Q: How does a nanobody grip a site where greasy side chains sit among charged ones, spread across a helix and the neighbouring strand? The target is a Fis family transcriptional regulator from Gammaproteobacteria.

Target sequence: MRKNDKKLDNSIRIQLTEVCDYALDHTQGFLWLTHTVDYKRFPNSLAVRCVFTADSLAAAIQETPLNQLIKDKLSTAGINIQFTQIQYTPEKIN

Starting nanobody, numbered sequentially rather than by an antibody scheme: QLQLVESGGGLVQAGGSMRLSCAASRNIFMWDVGWHRQAPGKQRELVAKIEDDDTDYADSVKGRFTISRDNTKNTVYLQMNSLKVEDTAVYYCAADTKGKYKTYWGQGTQVTVSS

Structure prediction before any mutation:
């Protein structure tokens, strides 16, 4: 991993940790989140996956309760993504 | 926020047994959990963990310690048998979300093994 990629990765992790802490306390049905990224196509390749309980998933997909928070937090680190880069999924995908 | 509260520590004679418990303030059944310890003057070290239903142990405790979990009680256990003086440490419960963005720690419980 290149030195600049390590800095970007750290920035993403810091901001998404804050989202995760908030969601655990305030967002119905939230379980965890994760991200994937290809730094050769950054920032458009950044994908954030928010995992919810099956019972809450339909509402989460419709209401997207974390979209604005994720966008705002990443923006404070100079990272701008579109809402289409955020997905809401059940706890088991495989 | 998740709170983890350890209990079950105290004083025990070498060769004895002790069970530590870690109660979580919310459901953690999909999370990775573990026990770490820190002896005076040493760095905190992993003792035992459960990740994706797999258990793993530090070499120094294999065969003597057993980690388990009770998802109905949101509780993680550490059964410690054949205790040695070098097991003396503060023992910490740890839990991680699957994303590995944050480790939640308990306050620790003292285990003292006397000869």
């Amino acid at each position: 991993m290149r030195k600049n990629d390590k800095k970007l990765d750290n920035s993403i992790r810091i901001q998404l940790t804050e989202v995760c802490d908030y969601a655990l306390d305030h967002t119905q049905g939230f379980l965890w989140l994760t991200h994937t990224v290809d730094y050769k196509r950054f920032p458009n390749s950044l994908a954030v996956r928010c995992v919810f309980t099956a019972d809450s998933l339909a509402a989460a997909i419709q209401e997207t309760p974390l979209n604005q928070l994720i966008k705002d937090k990443l923006s404070t680190a100079g990272i701008n993504i579109q809402f289409t880069q955020i997905q809401y999924t059940p706890e088991k995908i495989n | 926020q998740l709170q983890l509260v350890e209990s079950g520590g105290g004083l025990v004679q070498a060769g004895g047994s002790m069970r530590l418990s870690c109660a979580a303030s919310r459901n953690i059944f999909m999370w990775d959990v573990g026990w770490h310890r820190q002896a005076p003057g040493k760095q905190r070290e992993l003792v035992a963990k459960i990740e994706d239903d797999d258990t793993d142990y530090a070499d120094s405790v294999k065969g003597r310690f057993t980690i388990s979990r009770d998802n109905t009680k949101n509780t993680v256990y550490l059964q410690m048998n054949s205790l040695k003086v070098e097991d003396t440490a503060v023992y910490y419960c740890a839990a991680d979300t699957k994303g590995k963005y944050k480790t939640y720690w308990g306050q620790g419980t003292q285990v003292t093994v006397s000869s």

A: It has to cover the nonpolar surface while giving nearby polar groups partners. Initially, the binder's CDR1 loop meets target L24 and D25, while CDR3 spans the helix from R13 to L24 and the strand from W32 to H35. However plausible, all structures and binding effects here are computed, not measured.

Q: What does G99→P/Y101→F do in CDR3?

A: It is predicted to be harmful. Binder Y101 lies against target R13, L16, T17 and L33 through H35, hydrogen bonding to both the backbone and side chain of H35, whereas G99 only grazes the site. The variant cannot be placed reliably. Losing the hydroxyl or stiffening the loop could be responsible.

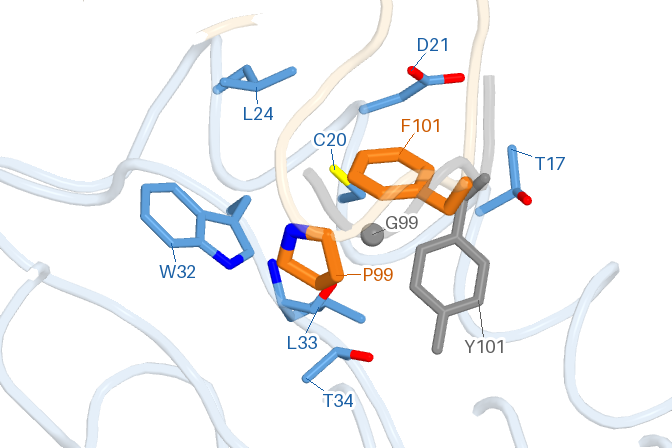
G99→P/Y101→F overlaid on the earlier pose, with old side chains gray, new ones orange and target residues, including T17, L33 and T34, blue. Throughout, dashed lines are the polar contacts of just the one model drawn; the text follows the consensus of the predictions, so the two can differ.

Q: And T97→V/Y101→D?

A: This pair is predicted to be deleterious, so the starting design remains the current lead. Binder T97 originally touches target W32, but the variant has no dependable pose. Aspartate at 101 puts a charge where a ring covered leucines, a likely cost.

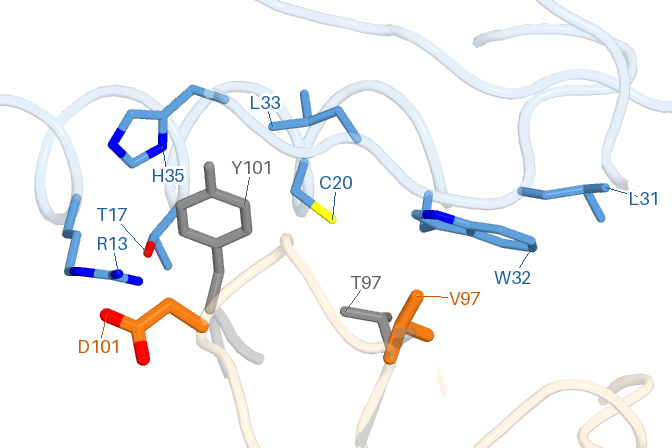
T97→V/Y101→D overlaid on the earlier pose near target R13, W32 and H35.

Q: What about F29→Y/M30→L in CDR1?

A: The prediction is neutral, and neither mutation is kept. Binder L30 rests against target W32 and E91, which methionine only brushed, while position 29 loses its faint touch on E91.

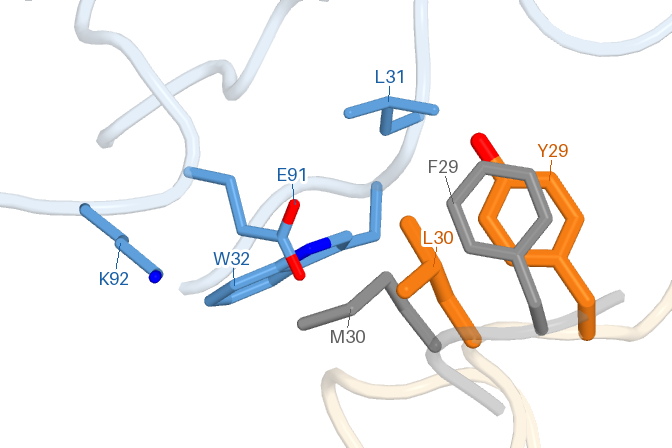
F29→Y/M30→L beside target L31, W32 and E91.

Q: How does M30→Y/K102→R fare?

A: It is predicted to be strongly beneficial and becomes the current lead. Binder Y30 covers target L31, W32 and E91 and hydrogen bonds to E91. In CDR3, R102 keeps the salt bridge to target D21 without lysine's contact with T17, and binder Y104 leaves target L24. The broad new ring plausibly explains the gain, though neither mutation is tested alone.

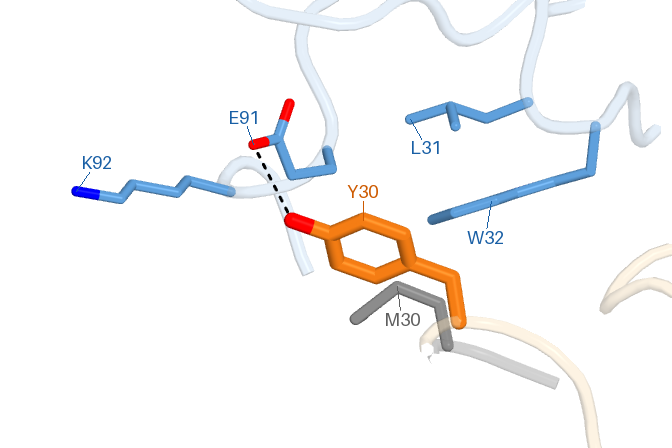
M30→Y beside target L31, W32 and E91.

Q: What follows from Y30→H/T97→P?

A: A strongly harmful effect is predicted. Histidine still meets target W32 and E91 but loses L31 and the hydrogen bond. Proline gives up threonine's contact with target L24 and merely skims W32. Either loss may matter, even though binder R102 settles closer against target D21.

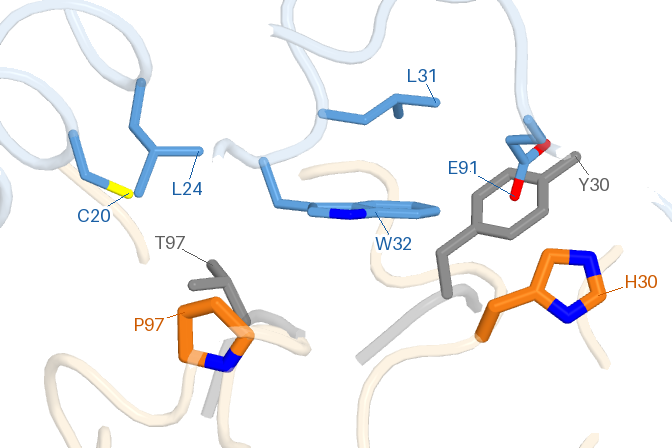
Y30→H/T97→P among target L24, L31, W32 and E91.

Q: And D96→E in CDR3?

A: It is predicted to be harmless, without earning a place in the current lead. Neither acid makes lasting contact with the target.

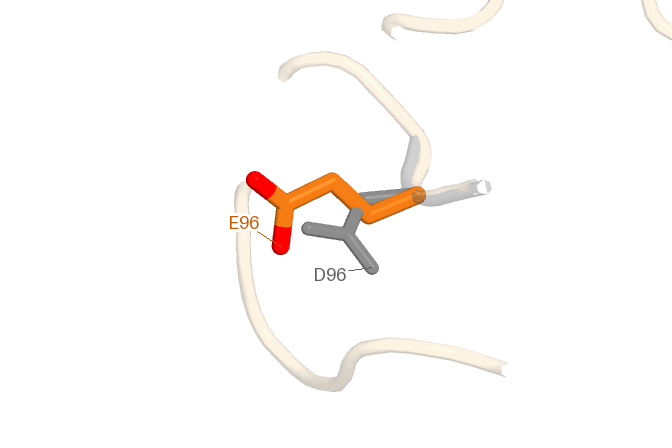
D96→E, with no target residue close enough to draw.

Q: What happens with R26→Y in CDR1?

A: This is predicted to be severely deleterious. Binder R26 lies along target L24 and hydrogen bonds to its backbone; with tyrosine, the binder's placement becomes uncertain. A rigid ring probably cannot mimic arginine's flexible reach, and it lacks a positive charge to complement nearby target D25.

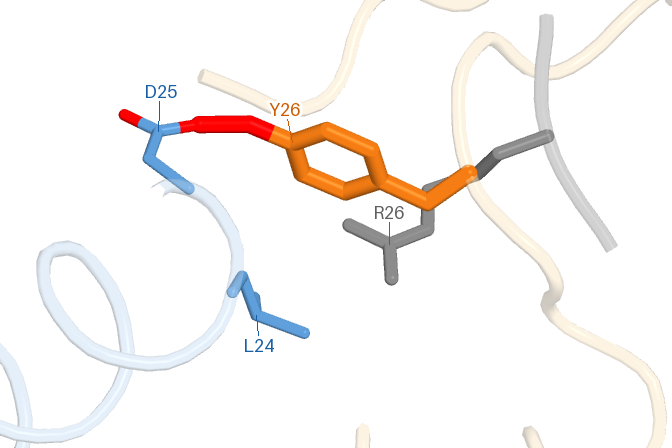
R26→Y beside target L24 and D25.

Q: How about Y101→L/Y104→K?

A: The pair is predicted to be very harmful, and no trustworthy pose emerges. Leucine is nonpolar but cannot reproduce tyrosine's side-chain hydrogen bonding at target H35. The other mutation replaces binder Y104, which hydrogen bonds to target D21, so the blame may be shared.

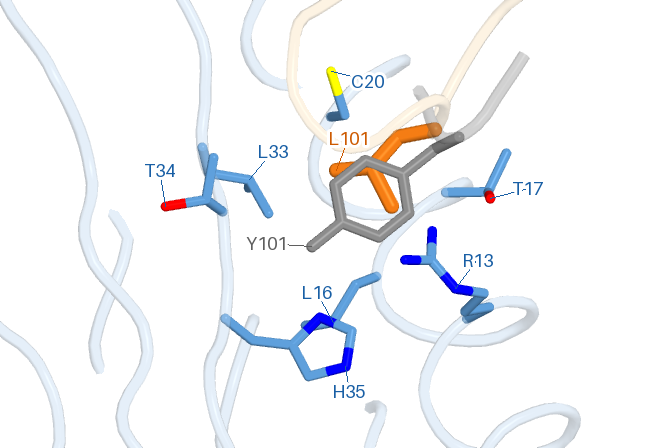
Y101→L overlaid on the earlier pose near target L16, L33 and H35.

Q: What does D32→S do in the binder's CDR1?

A: It is predicted to be very helpful and joins the current lead. Neither residue steadily touches the target, so contacts do not explain this. Removing a negative charge might ease repulsion from an acidic site or settle the binder's loops.

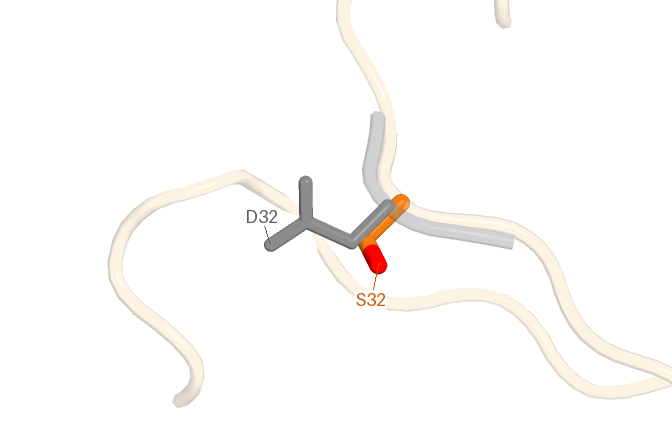
D32→S, with no target residue within drawing range.

Q: And K100→A in CDR3?

A: The prediction is strongly deleterious. Both residues hydrogen bond through their backbone to target R13, but binder T97 loses contact with target L24. Lysine may support the loop's shape or supply useful charge.

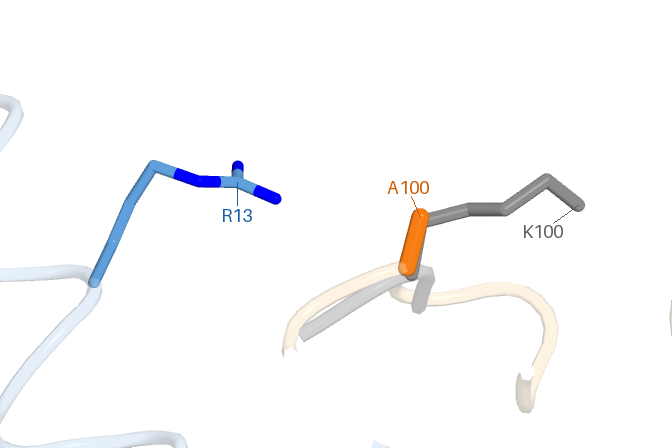
K100→A beside target R13.

Q: What comes of F29→E?

A: A neutral result is predicted, and the current lead stands. Neither side chain consistently reaches the target, which may explain why such different chemistry is tolerated.

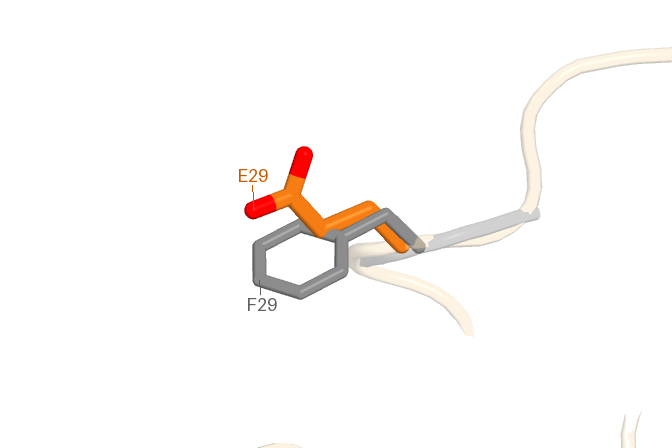
F29→E, with no target residue near enough to show.

Q: How does K98→T/Y101→T compare?

A: It is predicted to be markedly harmful. In the current lead, binder K98 leans on target W32 and Y101 bridges helix and strand. The variant finds no reliable placement, perhaps because threonines are too short for those jobs.

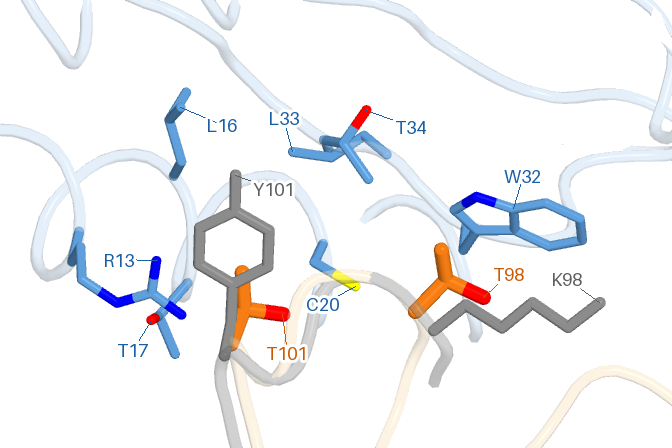
K98→T/Y101→T overlaid on the earlier pose near target L16, W32 and L33.

Q: What about Y30→F/Y101→F?

A: This trial is predicted to be highly deleterious, leaving the pose uncertain. Both rings remain and only their hydroxyls go. Binder Y30 covers target L31, W32 and E91 but no longer shows a hydrogen bond in the current lead. That points toward Y101's bonds with target H35, without isolating them.

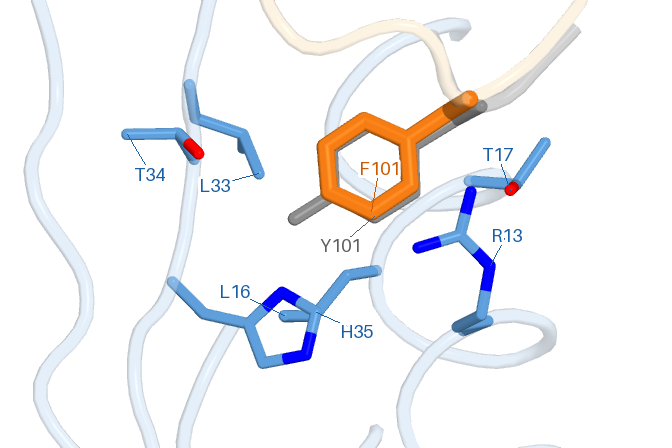
Y101→F among target R13, L16, L33 and H35.

Q: And F29→E/D96→E together?

A: The combination is predicted to be beneficial, and both mutations carry forward. Each was neutral alone, although D96→E was tried before the binder gained S32. Neither position holds a steady target contact before or after, so the interface offers no explanation.

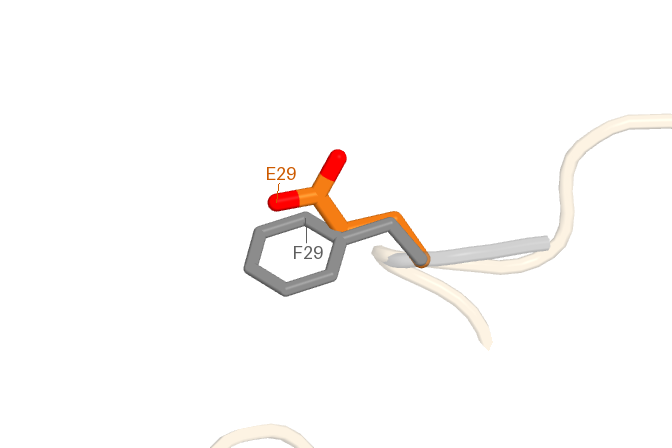
F29→E, with no target residue close enough to appear.

Q: What does K98→Y/Y101→S do?

A: It is predicted to be very harmful. The binder adopts a different pose: position 98, previously against target W32, now also reaches L16, T17, C20 and L33 and hydrogen bonds to H35. Binder S101 bonds to target D21 instead. The new tyrosine seems to take over much of Y101's place without making up for the change.

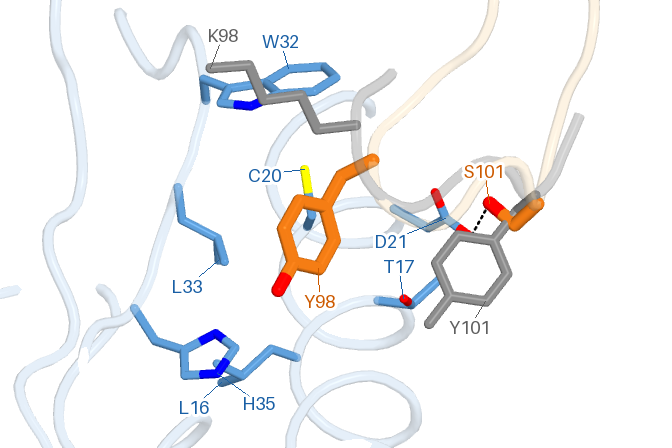
K98→Y/Y101→S near target D21, W32 and H35, with the old binder overlaid on the new pose.

Q: How about Y101→N/Y104→A?

A: A large deleterious effect is predicted, with no dependable pose. Asparagine can hydrogen bond but lacks the ring that covers target L16 and L33, and alanine cannot retain Y104's bond to target D21.

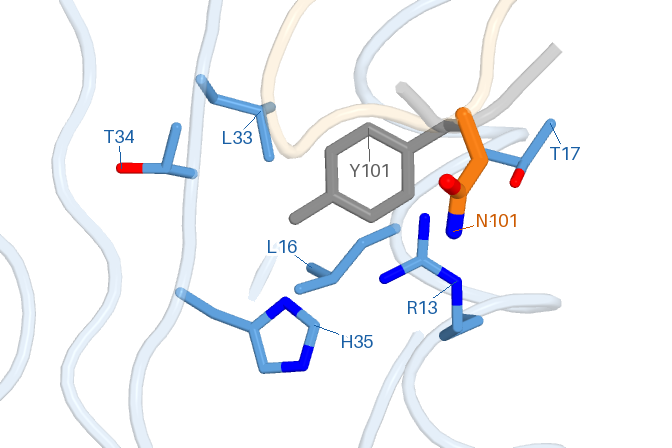
Y101→N overlaid on the earlier pose near target L16, L33 and H35.

Q: What happens with Y30→M/G99→Y?

A: This is predicted to be severely harmful, and the binder's position is unresolved. Methionine removes the ring covering target L31, W32 and E91. Binder G99 makes a backbone hydrogen bond to target R13, and a bulky replacement may crowd that turn.

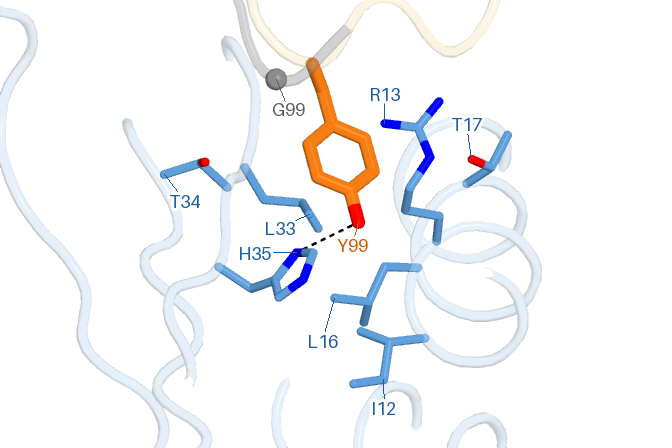
G99→Y near target I12, R13 and L16.

Q: And K98→E/T103→P in CDR3?

A: The prediction is strongly deleterious, though the contacts do not show why. Binder position 98 still touches target W32, and 103 still has no steady contact. Charge reversal near target E91, or backbone strain from proline, could account for it.

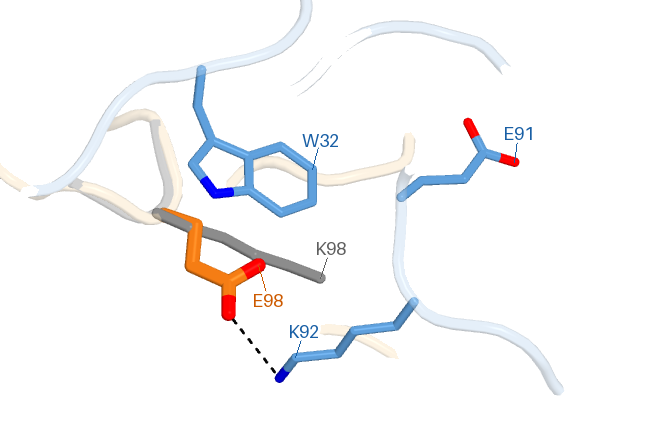
K98→E beside target W32, E91 and K92.

Q: Which design ranks highest overall?

A: The one carrying F29→E/M30→Y/D32→S/D96→E/K102→R, predicted to be far better than the start, with a confidently modelled interface.

Its sequence: QLQLVESGGGLVQAGGSMRLSCAASRNIEYWSVGWHRQAPGKQRELVAKIEDDDTDYADSVKGRFTISRDNTKNTVYLQMNSLKVEDTAVYYCAAETKGKYRTYWGQGTQVTVSS

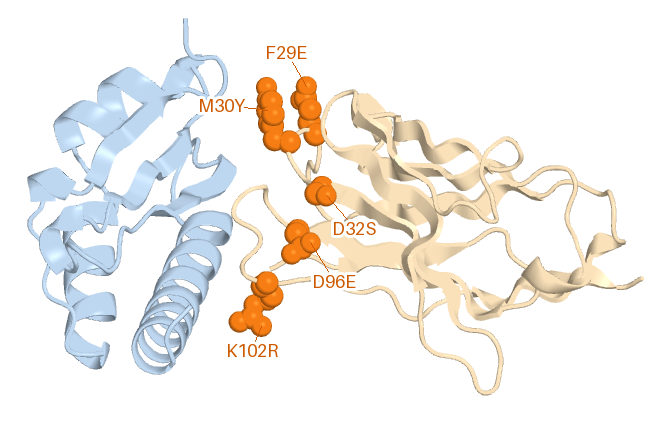
The whole final complex, with the target pale blue, the binder pale orange and side chains that differ from the start as orange spheres.

Q: What does this target want from a binder?

A: The predictions favor tyrosine at binder position 101, its ring between helix and strand and its hydroxyl available to target H35. Every replacement fares worse, though always alongside another mutation. They also favor tyrosine at 30 over target L31, W32 and E91, and arginine at 26 against target L24. Binder W31, T97 and K98 add cover for target L24 and W32, binder R102 and Y104 give target D21 polar partners, and the backbone of binder G99 and K100 holds target R13.

Away from the contacts, the predictions prefer serine to aspartate at binder position 32 and favor glutamates at 29 and 96 together, so net charge alone is a poor guide. They argue against trimming K100 to alanine or putting tyrosine at 26 and, less certainly because those mutations come in pairs, against CDR3 prolines, bulk at 99 and an acid at 98.